User: The target is the Stage 0 sporulation protein A homolog from Eubacteriales.

Target sequence: MDNKIKVLIVEDDDDFAFLVRQHIAKETDMECVGVAANPNDAIRLSCKLLPHIVLMDLNLSISDLDGVETAKNIRIQSGAKIIILTSLESVKIVEYAVKKAFASDYLFKSQFSILCDTIRQVAGGTTPHQILIRKLILEDLSSAERGVLELMIGNDIGIKSANKTISNQKTSILKKLGLKNTNELIKLLG

Starting minibinder: SEIEERYERMSERQKEIAERALKEISRRYGIPEEEEEFRAVLFGAVSKGEYDEERIARLLRKLES

Co-folded model of the target and the binder:
């Protein structure tokens, strides 16, 4: 009965948010648990309502892609998976946003028809898009750094390097990914 | 179709709201006007009174700013 996919909408355009809510409401296997129009409410409601999926607009204010940092913080603080939903159809902007938000998928707002199917796929497990996005997120890591990353998320295979060398590579990984500590890395990539 | 039957049962005012909203939302977000899920969602909301004159008026004001 309460096995519905819980979806939070983060969108400051209340007409688009209304349309998305109506689309979700037609489906029996999902429900909209809330709508947030700004970064602070998005993080607060994500932590309070514990949605499975957050639909995240890239622009919650006029000019700065503040949806990207908000999405990353929602993932770290609530564990929700992020689907970016954007009017910005620039390949470079989308690539940047997906990488920096550690998003699970993205859709253009013009792709309205496949929204609920995308929600189901992301909620149901690991998708091909998630695998490709992970490769993109990790593309700047060296082979050695990728090995240390696996150790940091708990997939250790017997690394015998000196503690100082591993510590330096952990610092480099965190810097390249823009993360504060190993706990954030585990939450986003583990 | 069920979408067309729903449209035909709407009042003339509801049809006017539906047609205007379909055009303006399509233009604003790039959703094709003929897309069946979009039409089903919008016409459903209009027919139930959940998308009304107040909502379309608000949308149009946003386009002027």
């Amino acid at each position: 009965m309460d096995n519905k996919i819980k979806v939070l909408i983060v969108e400051d355009d209340d007409d688009f948010a209304f349309l998305v809510r109506q689309h979700i409401a037609k489906e029996t296997d999902m429900e909209c648990v809330g709508v947030a129009a700004n970064p602070n409410d998005a993080i607060r409601l994500s932590c309070k309502l514990l949605p499975h999926i957050v639909l995240m607009d890239l622009n919650l204010s006029i000019s700065d892609l503040d949806g990207v940092e908000t999405a990353k913080n929602i993932r770290i603080q609530s564990g929700a998976k992020i689907i970016i939903l954007t009017s910005l159809e620039s390949v470079k902007i989308v690539e940047y946003a997906v990488k920096k938000a550690f998003a699970s998928d993205y859709l253009f707002k013009s792709q309205f028809s496949i929204l609920c199917d995308t929600i189901r796929q992301v909620a149901g497990g690991t998708t091909p898009h998630q695998i490709l996005i992970r490769k993109l997120i990790l593309e700047d890591l060296s082979s050695a750094e990728r090995g240390v990353l696996e150790l940091m998320i708990g997939n250790d295979i017997g690394i015998k390097s000196a503690n100082k060398t591993i510590s330096n590579q952990k610092t480099s990984i965190l810097k390249k990914l823009g993360l504060k500590n190993t706990n954030e890395l585990i939450k986003l990539l583990g | 179709s069920e979408i067309e039957e729903r449209y035909e049962r709407m009042s003339e005012r509801q049809k006017e709201i539906a047609e205007r909203a379909l055009k303006e939302i399509s233009r604003r977000y790039g959703i094709p006007e003929e897309e069946e899920e979009f039409r089903a969602v919008l016409f459903g909301a209009v027919s139930k009174g959940e998308y009304d004159e107040e909502r379309i008026a608000r949308l149009l004001r946003k386009l002027e700013s």

Model: All the structures and outcomes here come from computer prediction and may not reflect real binding.

User: What is the predicted effect on binding of the swap E35S in the binder?

Model: Improvement. E35 lies in a binder loop, against the target's S113, which the shorter serine only grazes. That alone doesn't explain the gain, though a small, uncharged side chain may sit more easily there. This variant becomes the baseline.

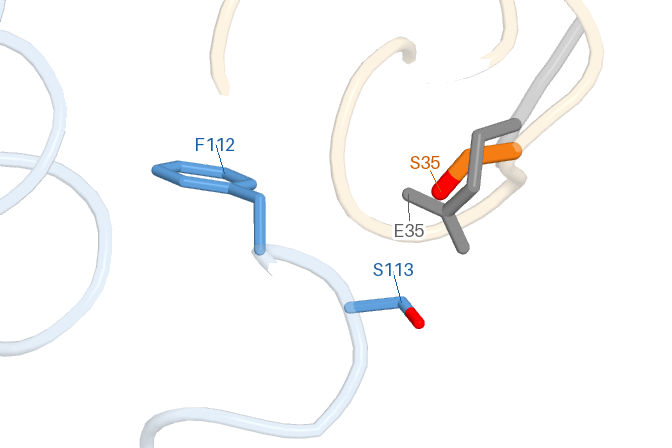
E35S near the target's F112 and S113, with the old side chain gray, the new one orange and target residues blue. Throughout, dashed lines are the polar contacts of just the one model drawn; a bond that most other predictions lack is treated as absent in the text.

User: After R58M, does predicted binding go down?

Model: Yes, a long way. R58, on the binder's fourth helix, forms a salt bridge with the target's D14. With methionine, the binder can no longer be placed reliably on the target. Methionine is long but uncharged, so the positive charge is probably what counts. The baseline keeps R58.

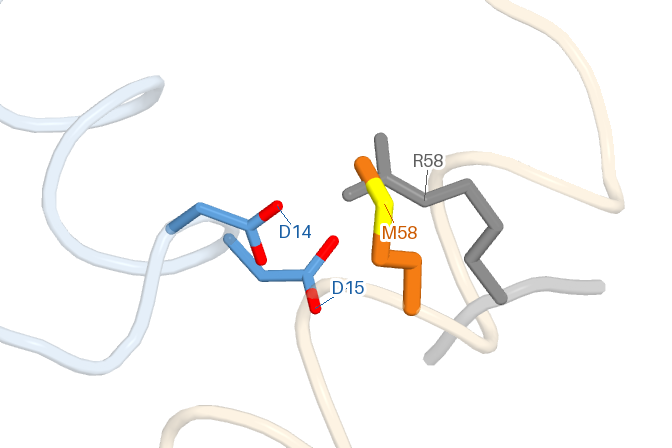
R58M overlaid on the baseline's pose, beside the target's D14 and D15.

User: Do I31E and R55K together make the binder stickier in the prediction?

Model: No, far less sticky, with no dependable binding arrangement. The binder's loop residue I31 rests against the target's S110 and F112, while R55, on the fourth helix, pairs with the target's D15 and lies against F18. Glutamate brings charge to a partly greasy spot, and lysine keeps arginine's charge but lacks its broad, flat tip. Either could be responsible, and neither is kept.

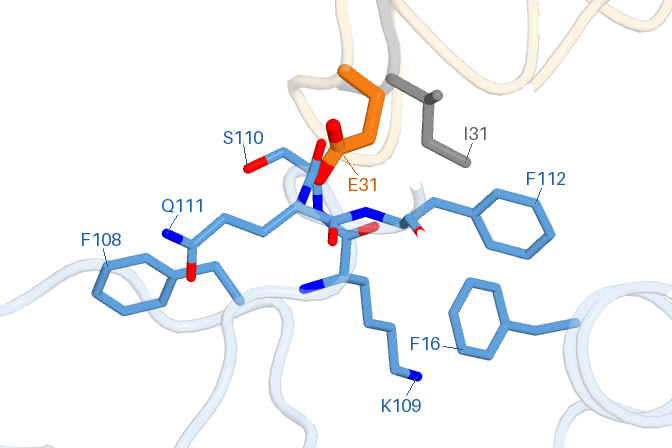
I31E overlaid on the baseline's pose, near the target's F16, K109, S110 and F112.

User: Is R28K with R55E bad news for predicted binding?

Model: Yes, very bad news, and the binder's position becomes uncertain. R28, on its second helix, makes a salt bridge with the target's D13, which lysine could in principle preserve. R55E puts a negative charge beside the target's acidic D14 and D15. Repulsion is a plausible cause, but the swaps aren't tested separately. Both are dropped.

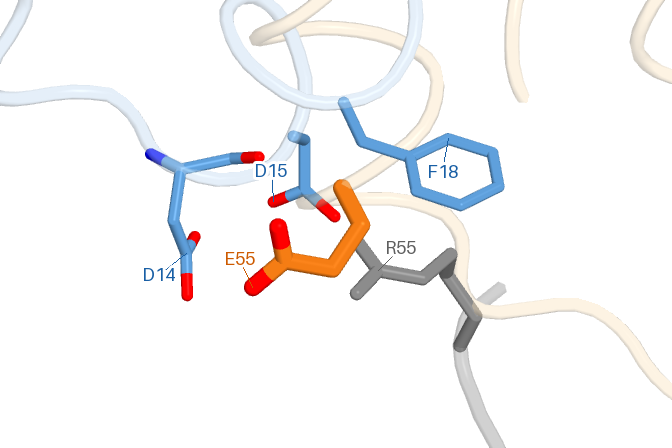
R55E overlaid on the baseline's pose, with the target's D14, D15 and F18.

User: Give me a verdict on the expected change in binding from I25V with E37Q.

Model: None. On the binder's second helix, I25 leans on the target's L19, which the shorter valine hardly reaches. On the third helix, Q37 keeps the contact E37 has with the target's S113 and adds H23. The changes may offset each other or may both matter little. The baseline stands.

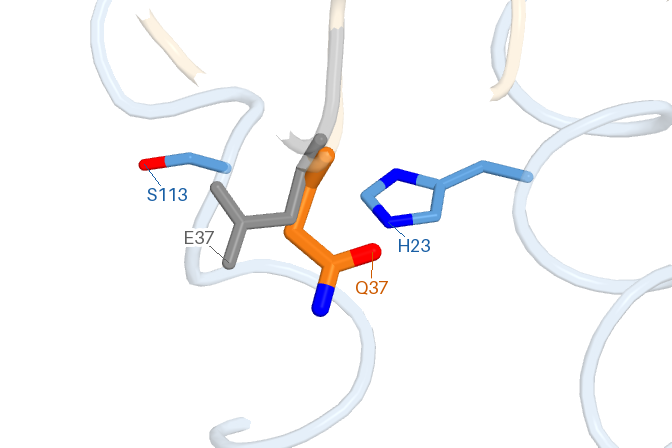
E37Q beside the target's H23 and S113.

User: Does modelled binding fall with R55Y?

Model: Yes, steeply, leaving no trustworthy bound structure. A tyrosine ring might lie against the target's F18, as arginine does, but it cannot form the salt bridge with D15. This swap comes alone, so it shows that the position matters and suggests that an aromatic surface is no substitute for arginine. R55 stays.

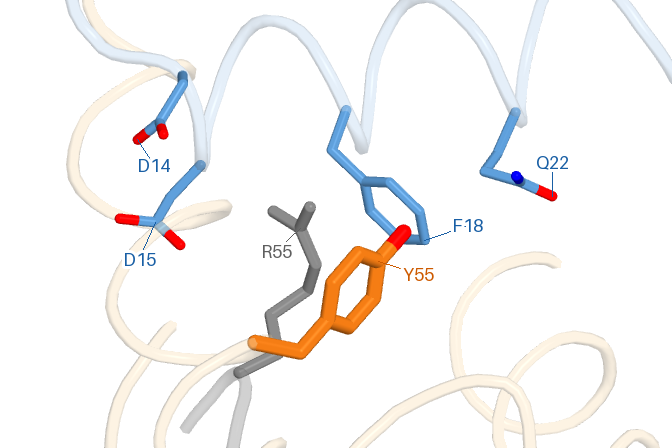
R55Y overlaid on the baseline's pose, among the target's D14, D15, F18 and Q22.

User: Is the binder predicted to be stickier with E50Q and L59H?

Model: No, much less sticky, and where it sits is unclear. In the baseline, the binder's loop residue E50 only brushes the target's F18 and Q22, and L59, on the fourth helix, only brushes D15. Such faint contacts don't explain the drop. Trading a greasy leucine for histidine might disturb the binder's own fold, but that is a guess. Neither swap carries forward.

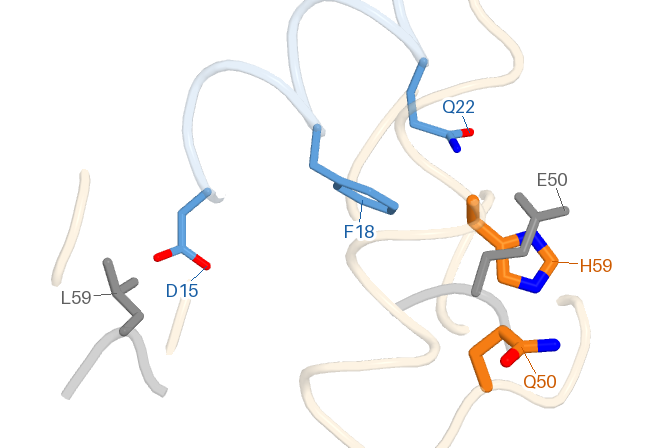
E50Q and L59H overlaid on the baseline's pose, near the target's D15, F18 and Q22.

User: Are E24L and F38L bad news for expected binding?

Model: No, they're good news. Position 24, on the binder's second helix, has no lasting contact with the target before or after. On the third helix, L38 sits against the target's F112, as F38 does. Elsewhere, the binder's E37 reaches F112, V41 gains L19 while losing K26, and R58 adds a salt bridge with D15. A smaller residue at 38 may let the surfaces settle together, though neither swap can take the credit alone. Both join the baseline.

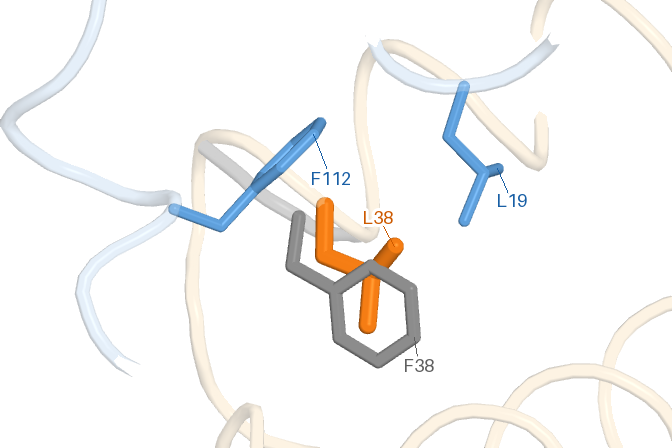
F38L with the target's L19 and F112.

User: How does the prediction for binding respond to V41Y with R55W?

Model: Decline. It is a large one, with no convincing placement of the binder. V41, on its third helix, nestles among the target's L19, Q22, H23 and F112, where tyrosine may be too bulky. Tryptophan at 55 gives up the salt bridge with the target's D15. Since R55Y is so costly alone, R55W could be enough to explain this. The baseline is unchanged.

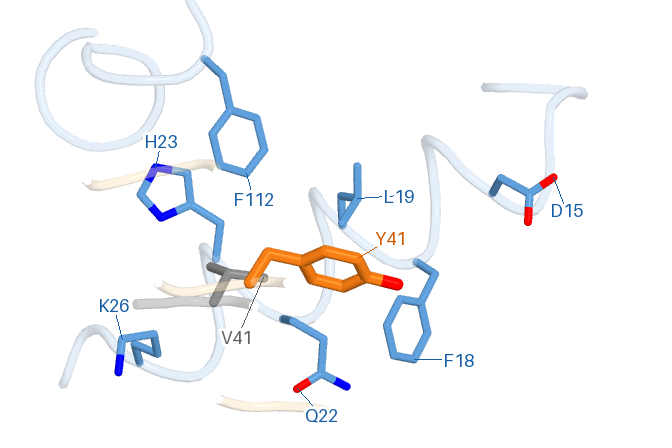
V41Y overlaid on the baseline's pose, near the target's L19, Q22, H23, K26 and F112.

User: Does Y51H lower predicted binding?

Model: Yes, it goes down. The binder's loop residue Y51 lies against the target's F18, while histidine makes no steady contact. The binder's A40 picks up the target's K26, but Y29 stops nestling against D13, and the salt bridges from R58 to D15 and from K62 to D13 disappear. The larger ring probably helps hold the binder in position, so Y51 is retained.

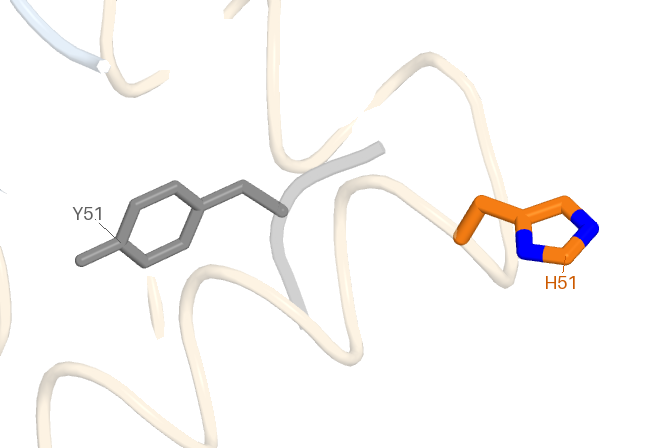
Y51H with the old binder laid onto the new pose, and no target residue near enough to draw.

User: Does V41S make the modelled binder stickier?

Model: No, about equally sticky. Serine keeps valine's contact with the target's Q22 but loses L19, H23 and F112. Meanwhile the binder's A40 meets the target's K26, and A45 meets Q22, which may compensate. Despite its central location, position 41 seems to tolerate a small polar residue. The baseline keeps valine.

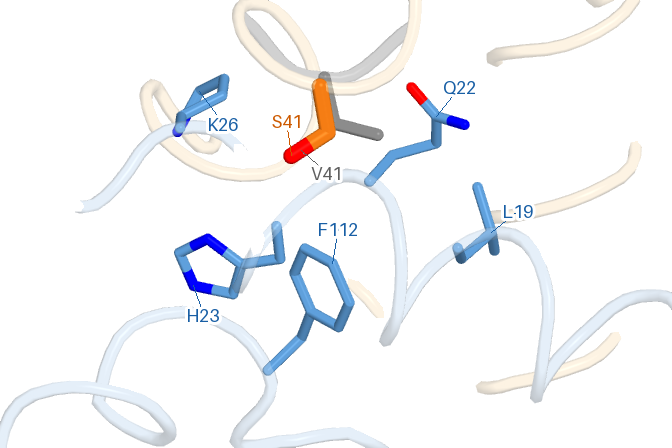
V41S among the target's L19, Q22, H23, K26 and F112.

User: Is I31Q bad news for computed binding?

Model: Yes, very bad news, with no reliable bound arrangement. Glutamine replaces the compact, greasy side chain against the target's S110 and F112 with a flexible polar one. It is uncharged and the only swap here, so this spot seems to need more than the absence of charge. I31 remains.

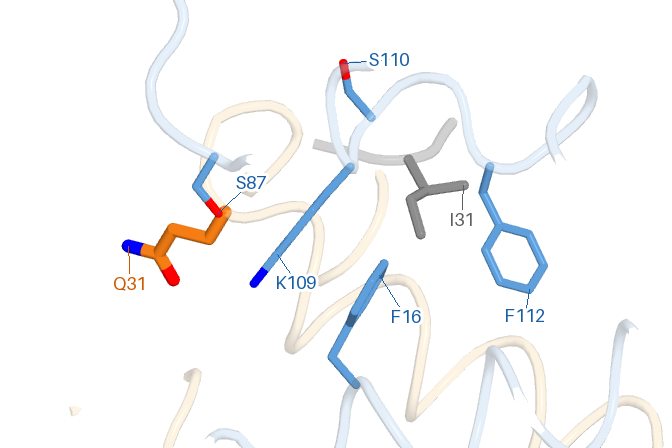
I31Q overlaid on the baseline's pose, near the target's F16, K109, S110 and F112.

User: What verdict describes the predicted effect of E37N on binding?

Model: None. The binder's E37 now touches the target's H23, F112 and S113, and hydrogen bonds to S113. Asparagine keeps the same neighbors without the hydrogen bond. Neither that bond nor the negative charge appears essential. The baseline stays as it is.

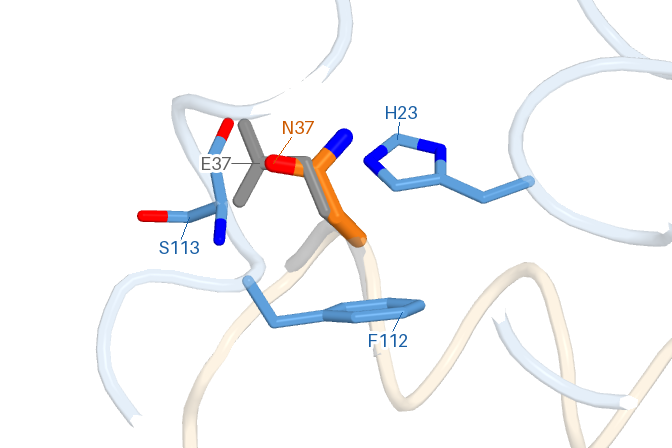
E37N beside the target's H23, F112 and S113.

User: With E12P and I25V, is binding expected to go down?

Model: No, it goes up instead. Position 12, early in the binder's second helix, makes no regular target contact with either residue, and V25 keeps the contact with the target's L19. The binder's L42 also reaches L19, and A40 reaches K26. Proline may steady the start of the helix, or valine may allow a closer fit. The earlier variant containing I25V stays level, but its other swap and baseline differ, so the credit can't be assigned. Both swaps enter the baseline.

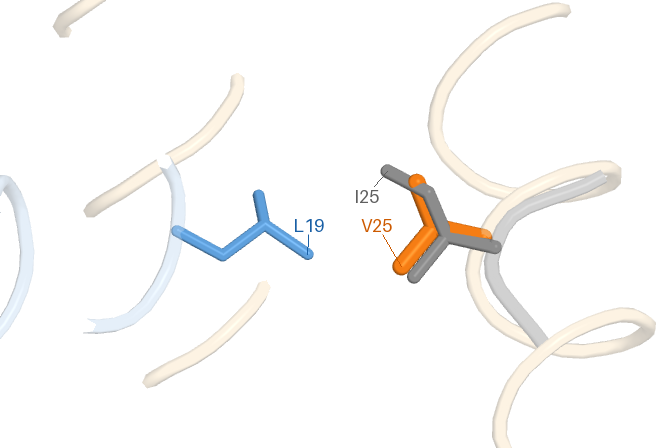
I25V next to the target's L19.

User: Would I31H with E50Q make a stickier binder, going by the prediction?

Model: No, a far less sticky one. H31 still touches the target's S110 and F112, and adds a hydrogen bond to the backbone of K109. Q50, like E50, just skims the target's F18 and Q22. However, the binder's S35 and E37 both lose their hydrogen bonds to the target's S113. Histidine may shift the loop, although E50Q can't be cleared of blame. Neither is adopted.

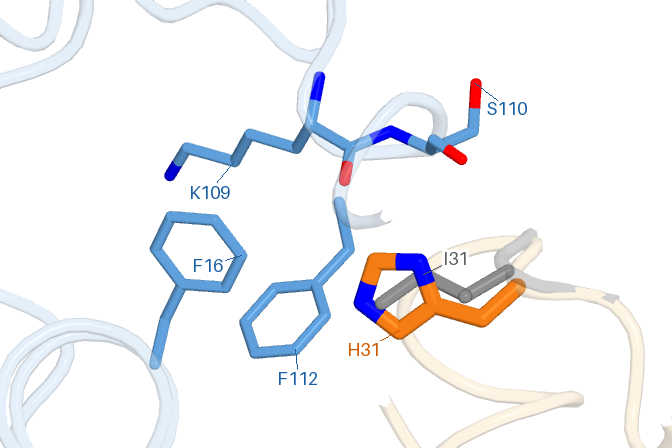
I31H with the target's F16, K109, S110 and F112.

User: And is I31L bad news for modelled binding?

Model: Yes, very bad news. Leucine is about as large and greasy as isoleucine, and still lies against the target's S110 and F112. Yet the binder's S35 and E37 lose their hydrogen bonds to the target's S113, and L38 leaves F112, while L59 gains a contact with D15. Every replacement tried at 31 comes with a large drop, suggesting that isoleucine's exact shape, branched close to the backbone, positions this stretch of the binder. I31 stays.

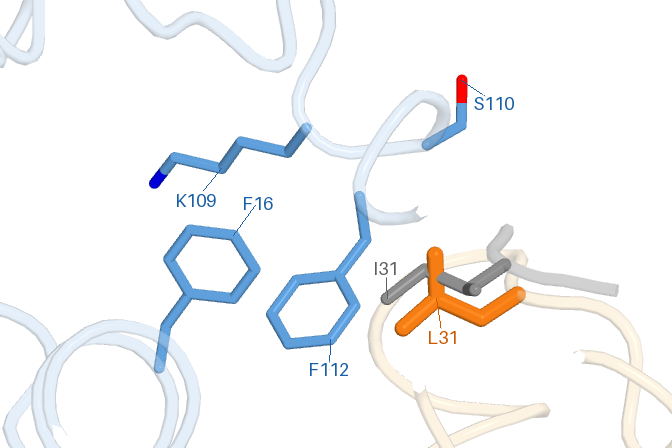
I31L with the target's F16, K109, S110 and F112.

User: Sum up the predicted binding effect of V25A with L38T.

Model: Decline. The drop is large. Alanine at 25 no longer holds contact with the target's L19, and T38 still meets F112 but offers less greasy surface. The binder's S35 and E37 lose their hydrogen bonds to the target's S113, and A40 loses K26. New contacts from E50 to the target's F18 and from L59 to D15 don't make up for it. The pair probably leaves the hydrophobic patch underfilled, and is discarded.

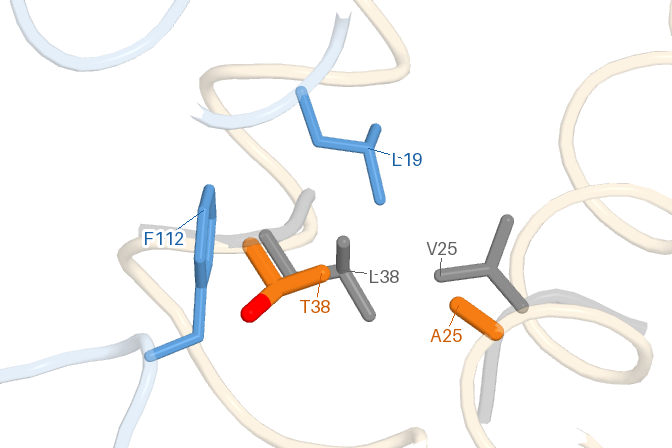
L38T and V25A near the target's L19 and F112.

User: Does I3V bring predicted binding down?

Model: No, it stays about level. Position 3 is on the binder's first helix and has no consistent target contact as either residue, so this small trim has little to act on at the interface. The baseline keeps I3.

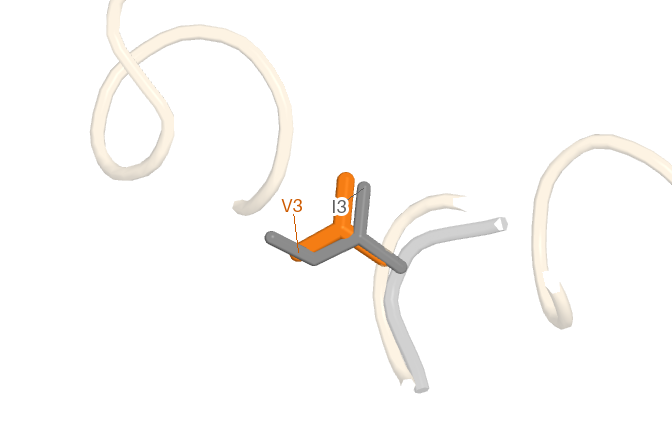
I3V, with no target residue near enough to draw.

User: Which design is best overall?

Model: The one carrying E12P, E24L, I25V, E35S and F38L. It is predicted to bind far better than the starting design, and its interface is modelled with confidence.

Final sequence: SEIEERYERMSPRQKEIAERALKLVSRRYGIPEESEELRAVLFGAVSKGEYDEERIARLLRKLES

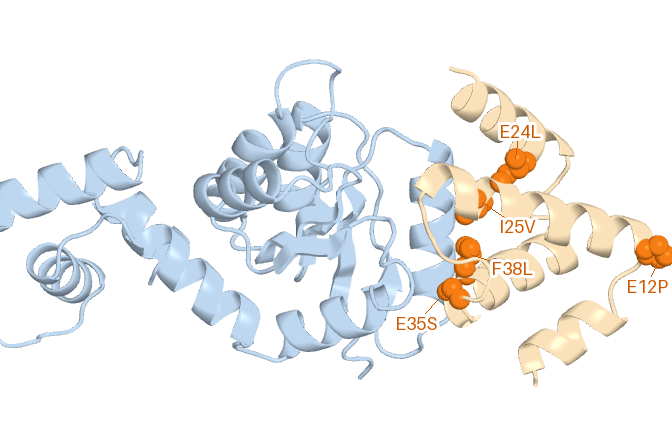
The final complex, with the target pale blue, the binder pale orange and side chains that differ from the start shown as orange spheres.

User: What does this target want from a binder?

Model: The predictions favor positive charges facing the target's acidic D13, D14 and D15. The binder's R28, R55, R58 and K62 supply them, with the clearest evidence for arginine at 55 and 58. Y29 adds a hydrogen bond to D13 and lies against the target's F16 and L19, while Y51 joins R55 and A45 against F18.

They also favor well-fitted, medium-sized greasy side chains around the target's L19 and F112: V25 and L42 at L19, L38 at F112, and specifically isoleucine at 31, against S110 and F112. Beside the target's S113, serine is preferred to glutamate at binder position 35. There is some freedom at 37, which accepts asparagine, and at 41, which accepts serine.

The changes to avoid, on these predictions, are replacing R55 or R58, swapping I31 even for leucine, trading Y51 for histidine, and shrinking 25 and 38 together to alanine and threonine. A bulky residue at 41, histidine at 59 and glutamine at 50 also call for caution, though each appears only alongside another swap.